User: Which surface does this antibody Fv cover on its target, a spore coat protein from Butyricicoccus pullicaecorum?

Target: MDYALYDKVQAELGMIADVYGKECKNIIDSACNDPVMRDALLDLTKATQNALNQLAGCISESLIASSK

Starting Fv: VH: EVQLVESGGGLVQPGGSLRLSCAASGFNIINYMIHWVRQAPGKGLEWVAAIYPRAGTTYYADSVKGRFTISADTSKNTAYLQMNSLRAEDTAVYYCSRLGLTPENAVWGQGTLVTVSS VL: DIQMTQSPSSLSASVGDRVTITCRASQDIYDALAWYQQKPGKAPKLLIYSATNLNSGVPSRFSGSRSGTDFTLTISSLQPEDFATYYCQQLQYLPLTFGQGTKVEIK

Modelled complex:
Amino acid sequence: MDYALYDKVQAELGMIADVYGKECKNIIDSACNDPVMRDALLDLTKATQNALNQLAGCISESLIASSK
Amino acid sequence: EVQLVESGGGLVQPGGSLRLSCAASGFNIINYMIHWVRQAPGKGLEWVAAIYPRAGTTYYADSVKGRFTISADTSKNTAYLQMNSLRAEDTAVYYCSRLGLTPENAVWGQGTLVTVSS
Amino acid sequence: DIQMTQSPSSLSASVGDRVTITCRASQDIYDALAWYQQKPGKAPKLLIYSATNLNSGVPSRFSGSRSGTDFTLTISSLQPEDFATYYCQQLQYLPLTFGQGTKVEIK
Repeated sequence: MDYALYDKVQAELGMIADVYGKECKNIIDSACNDPVMRDALLDLTKATQNALNQLAGCISESLIASSK
Repeated sequence: EVQLVESGGGLVQPGGSLRLSCAASGFNIINYMIHWVRQAPGKGLEWVAAIYPRAGTTYYADSVKGRFTISADTSKNTAYLQMNSLRAEDTAVYYCSRLGLTPENAVWGQGTLVTVSS
Repeated sequence: DIQMTQSPSSLSASVGDRVTITCRASQDIYDALAWYQQKPGKAPKLLIYSATNLNSGVPSRFSGSRSGTDFTLTISSLQPEDFATYYCQQLQYLPLTFGQGTKVEIK
């Protein structure tokens, strides 16, 4: 089982979710002064990051299955 | 912060059984391979087993195949090592770990001692 | 399976000595090699990742190099806190395998 390939794919997919989160936070911090709305947008950002991490998991699962 | 904590070690007779736990915090184990690595007293490190919890895919060292079962409960963020038909040569400190090519994937627990003795 | 042949199994050295530890892989593992330091009663500590990269917080006297399937950990000037056991680990293919270790002792 090619473990280095698994590890590389995990790192690259995780980076995508991190970049998305940072960009969303910068937009929210610059555009939103309402504390209630700001918290809701940050929660939506986190929910979206969780979805991206789940997609990364599905891709990794497919790679593990195909390497057999 | 990312942590792994082992528990469940102890003294057991040859032929006995023991279940080790590896509780993870700071990350979701469903997305990572979790490893067990053991070290017999005064000896080197030996890889034992791995699980990818999302797929349920498991891997074992030849020395433990058929006797040990690695599993995960993602709702508890915990991996397990069920050890059956224990032998004296299974005596070791058992570490759980998340391993990879970057420093973020060099996570080791403190280890739990398993002693197999009459 | 990939065998990691680590040498020497033990060595005696004095503070200030240059220490070299080698691992040879039985087949190509590219740069997928880690070096660990382990002190008694503790989990292994990562020193070098991806064969040559120094982990954050590890002193610059530690270095790693690669030539084909031959890997080297070097301690340029041994310090009192460096007396420990060192392991290489390959991470290219499962099963993940370790060298047998090198115990560095006070002369």

Expert: It covers the N-terminal tip and two helical stretches. The light chain meets M1 to A4, while the heavy chain spans Y3, Y6, D7 and Q10 and reaches the stretch from G57 to K68. Numbering is sequential along each chain. Every structure and binding effect here is computed, not measured.

User: What does heavy Y32->R do in the first round?

Expert: It outperforms the start in silico and becomes the running best. In CDR-H1, the tyrosine only grazes target Y6, while arginine brushes Q10 too. Heavy R54 gains a hydrogen bond to target Q54 and contact with C58, and heavy N31 meets G57, though light L91 loses contact with Y3. The long, flexible side chain may help neighbouring loops settle.

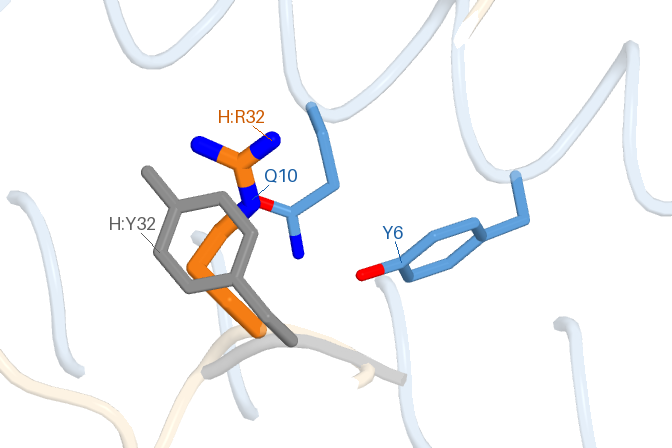
Heavy Y32->R beside target Y6 and Q10, with the old side chain gray, the new one orange and target residues blue. Dashes in these pictures mark polar contacts in a single prediction; the text follows the consensus of the predictions, so the two can differ.

User: Next, heavy A55->N with heavy L101->K?

Expert: The pair is predicted to bind more tightly, and both swaps carry forward. Position 55 in CDR-H2 still rests against target E61. In CDR-H3, lysine gives up leucine's contact with target A4 but keeps the backbone hydrogen bond to D7, whose negative charge may suit it. Light L91 and Q92 lose hydrogen bonds to A4 and D2, respectively. This round cannot apportion the credit.

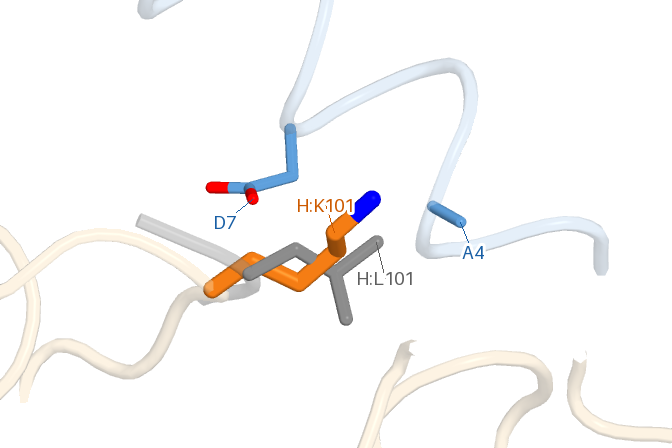
Heavy L101->K with target A4 and D7.

User: And heavy R32->Y with heavy A106->H?

Expert: This underperforms the running best in silico. By now heavy R32 hydrogen-bonds to target Y6 and lies against Q10, whereas tyrosine only skims them. Position 106 has no steady contact either way, so losing arginine is the likelier cause.

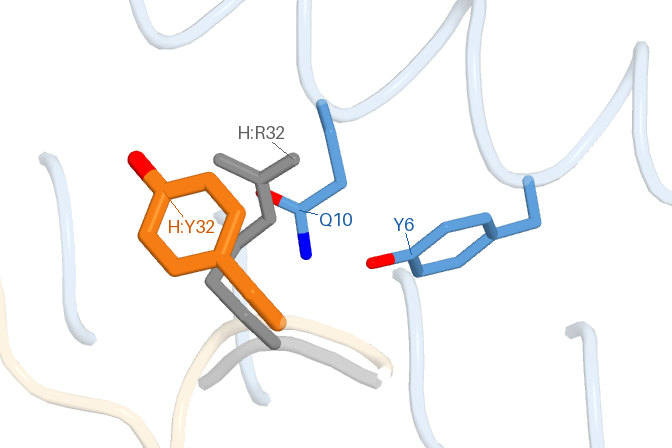
Heavy R32->Y with target Y6 and Q10.

User: What about heavy I29->L?

Expert: Predicted binding is essentially unchanged, and the running best stays. Neither of these similar CDR-H1 side chains steadily touches the target, although heavy M33 loses contact with M1.

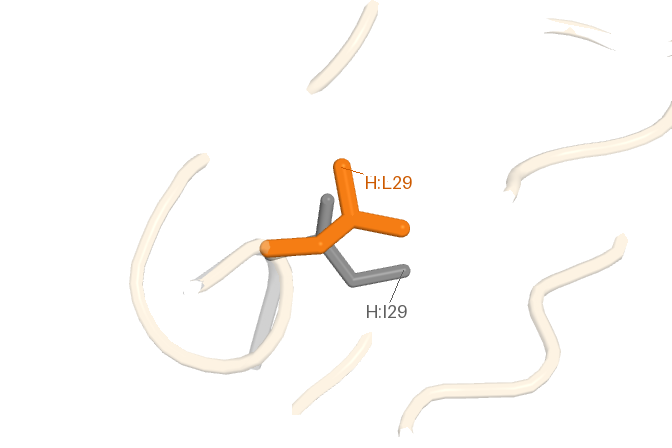
Heavy I29->L, with no target residue close enough to draw.

User: How does heavy R32->H fare?

Expert: It is predicted to bind more weakly. The hydrogen bond to target Y6 goes, contact with Q10 fades, and heavy N31 leaves G57. Histidine probably lacks the reach of arginine's hydrogen-bonding tip.

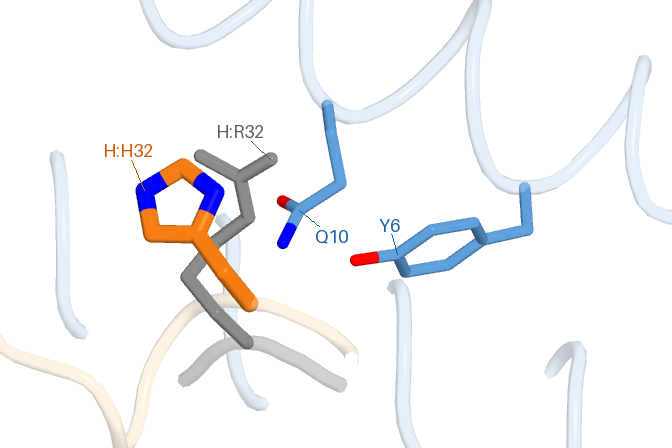
Heavy R32->H with target Y6 and Q10.

User: Suppose heavy R32->L and G100->K come with light L91->G and L96->D?

Expert: That combination underperforms badly in silico. The complex cannot be modelled reliably, so its new contacts are unknown. It removes arginine's bond to target Y6, adds bulk near D7, and replaces leucines beside Y3 with glycine and a charge. Any of these could hurt.

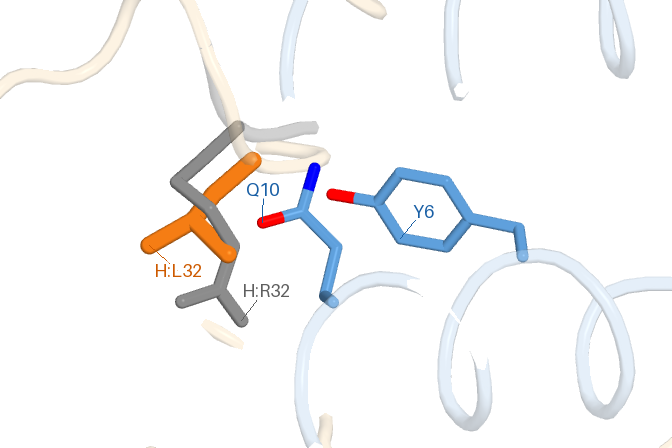
Heavy R32->L with target Y6 and Q10, the variant laid onto the earlier design's pose.

User: Heavy A106->Q on its own?

Expert: It performs about level with the running best in silico and is not kept. Light Q92 regains its hydrogen bond to target D2, but this CDR-H3 position itself makes no lasting contact.

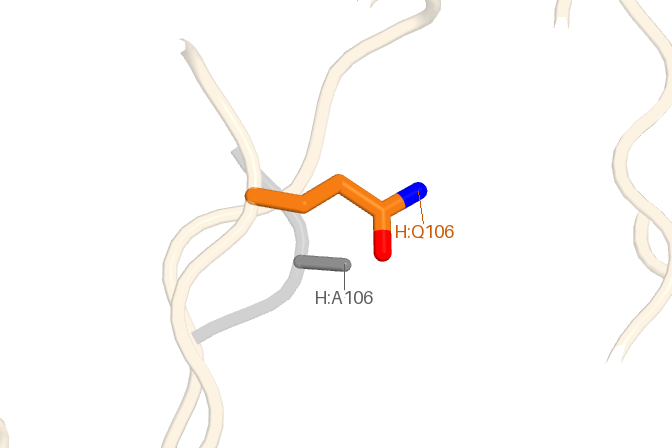
Heavy A106->Q, with no target residue near enough to show.

User: What of heavy R32->H, N55->A and K101->L, plus light Q92->R?

Expert: Much weaker binding is predicted. Light R92 in CDR-L3 forms a salt bridge with target D2, and heavy L101 recovers contact with A4. However, heavy H32 only grazes Y6, and heavy Y52 loses E61. Histidine is already unfavorable alone, and the new salt bridge does not rescue this set.

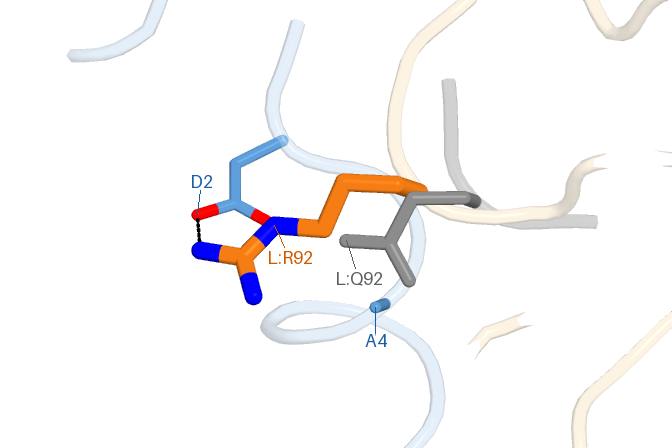
Light Q92->R with target D2 and A4.

User: Does heavy I30->R change anything?

Expert: Predicted binding holds about steady, so the running best stands. Arginine turns a glancing CDR-H1 contact with target Q54 into a hydrogen bond, perhaps one worth little more than the bonds to water it replaces.

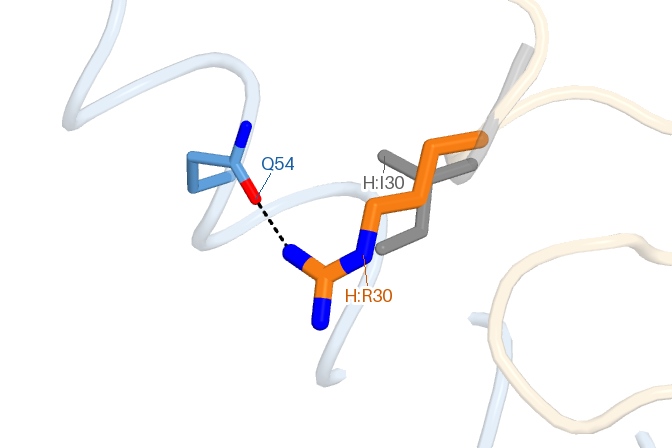
Heavy I30->R with target Q54.

User: Now heavy I29->L, T102->M, N105->S and A106->Q together?

Expert: This set outperforms in silico and becomes the running best. In CDR-H3, position 102 shifts its faint contact from target D7 to A11, and S105 brushes both, where asparagine brushed only D7. Heavy Y52 loses contact with Y6. The swaps at 29 and 106 are each neutral alone, which points to 102, 105 or the combination, but the contacts do not explain the gain.

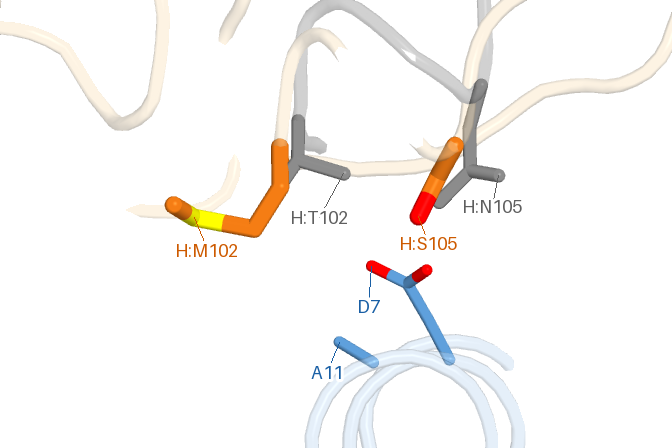
Heavy N105->S and T102->M with target D7 and A11.

User: What happens with heavy Y52->K?

Expert: It is predicted to bind far more weakly. This CDR-H2 tyrosine lies across target S60, E61 and I64 and hydrogen-bonds to the G57 backbone. Lysine trades that for a salt bridge with E61 and contact with Y6, while heavy R32 loses Q10. A charge pair seems a poor substitute for a broad ring fitted against the helix.

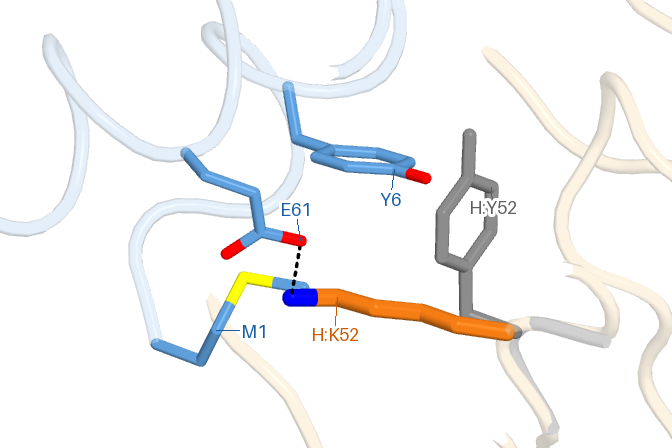
Heavy Y52->K with target M1, Y6 and E61, the old binder laid onto the new pose.

User: And reverting with heavy N55->A?

Expert: The two are roughly tied in silico, so asparagine stays. Either residue touches target E61. This hints that heavy K101 matters more in their earlier pairing, though the background now differs.

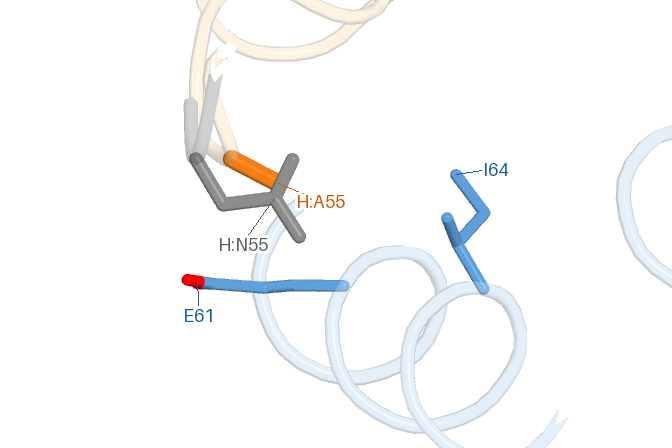
Heavy N55->A with target E61 and I64.

User: How about heavy R32->W?

Expert: It underperforms by a wide margin in silico. In the running best, arginine hydrogen-bonds to both target Y6 and Q10. Tryptophan still leans on Q10 but makes neither bond, suggesting that bulk cannot replace well-placed donors here.

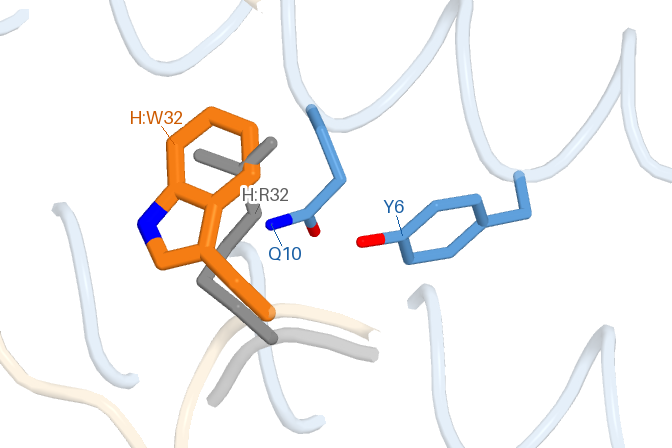
Heavy R32->W with target Y6 and Q10.

User: Heavy N31->Y alongside heavy K101->Y?

Expert: Predicted binding is much weaker. Heavy Y31 gains target N53 and a hydrogen bond to Q54 but leaves G57, while heavy Y101 spreads over A4, D7 and K8. Heavy R32 trades its Q10 hydrogen bond for a salt bridge with D7. The rings may disturb the fit despite their added contacts, though neither can be blamed alone.

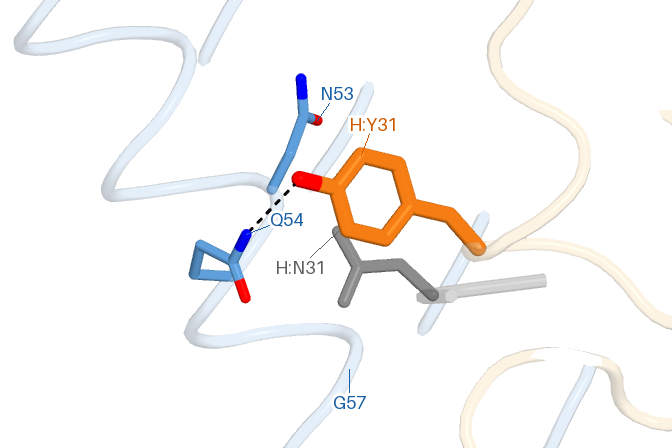
Heavy N31->Y with target N53, Q54 and G57.

User: What about heavy R54->T, T57->I and T58->D with light L91->V?

Expert: This round underperforms heavily in silico. At heavy 54 in CDR-H2, threonine still touches target E61 but loses arginine's salt bridge to it, the hydrogen bond to Q54 and contact with G57 and C58. Heavy I57 keeps I64 and K68, heavy D58 gains a salt bridge with K68, and light V91 remains peripheral. Losing arginine is the leading suspect, though it is not isolated.

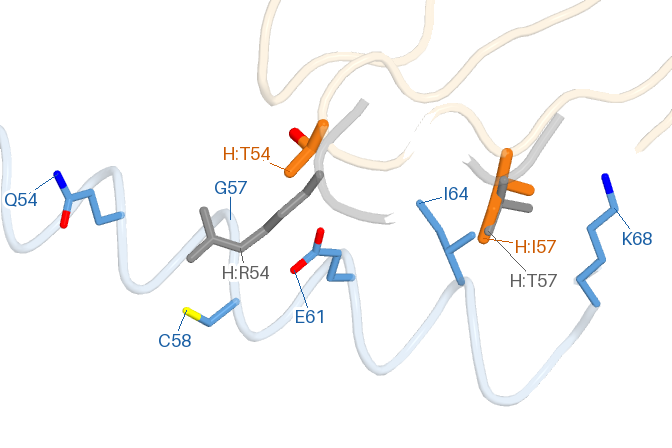
Heavy R54->T and T57->I with target Q54, G57, C58, E61, I64 and K68.

User: And heavy N31->H with heavy L99->H?

Expert: Together they are predicted to bind more weakly. Their backbone hydrogen bonds to target Q10 and Y3 persist, but heavy H31 trades G57 for N53, and heavy R32 loses its bond to Q10. That echoes tyrosine at 31, so a ring there may unsettle its neighbour, although the polar swap at 99 in CDR-H3 could also contribute.

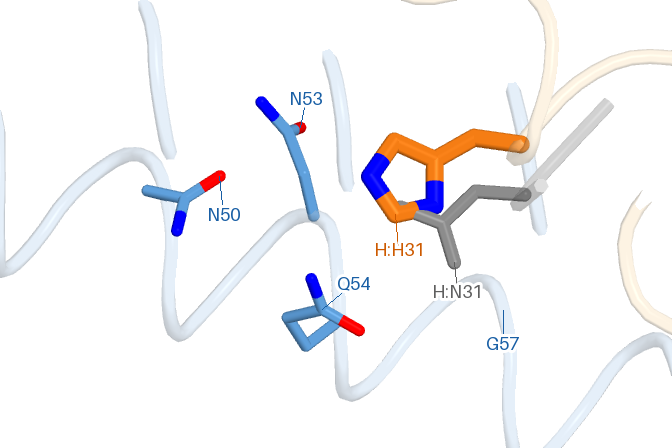
Heavy N31->H with target N50, N53, Q54 and G57.

User: Which design comes out best overall?

Expert: The one from round ten, with heavy I29->L, Y32->R, A55->N, L101->K, T102->M, N105->S and A106->Q and the original light chain. It is predicted to bind far more tightly than the start, with moderate confidence in the modelled interface.

Its sequence is: VH: EVQLVESGGGLVQPGGSLRLSCAASGFNLINRMIHWVRQAPGKGLEWVAAIYPRNGTTYYADSVKGRFTISADTSKNTAYLQMNSLRAEDTAVYYCSRLGKMPESQVWGQGTLVTVSS VL: DIQMTQSPSSLSASVGDRVTITCRASQDIYDALAWYQQKPGKAPKLLIYSATNLNSGVPSRFSGSRSGTDFTLTISSLQPEDFATYYCQQLQYLPLTFGQGTKVEIK

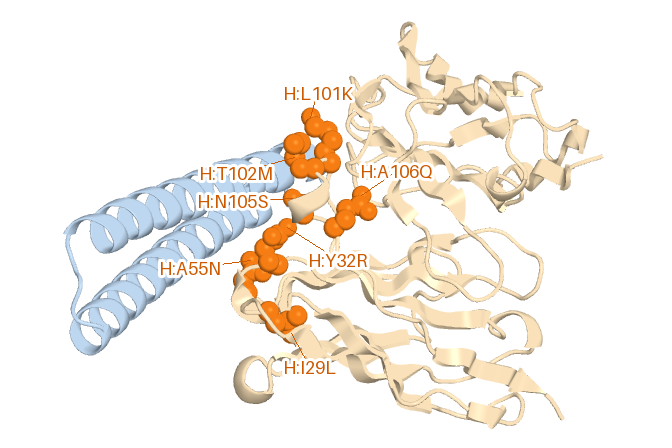
The whole final complex, with the target pale blue, the binder pale orange and side chains that differ from the start as orange spheres.

User: So what does this target want from a binder?

Expert: The predictions most clearly favor arginine at heavy 32, hydrogen-bonding to target Y6 and Q10, and tyrosine at heavy 52, lying against the helix around E61. With less direct evidence, they favor arginine at heavy 54 for Q54 and E61, a compact asparagine at heavy 31, and lysine at heavy 101 near D7. Heavy M102 and S105 are supported only as part of a set.

The modelled grip on the N-terminus uses heavy M33, H35 and L99 and light L94 and L96, a largely nonpolar surround for target Y3, plus backbone hydrogen bonds from light Q92 and L94. Heavy 29, 30, 55 and 106 tolerate the swaps tried singly.

The predictions argue against rings at heavy 32, and more tentatively at heavy 31. They also discourage giving up a close fit for a new salt bridge, as with lysine at heavy 52.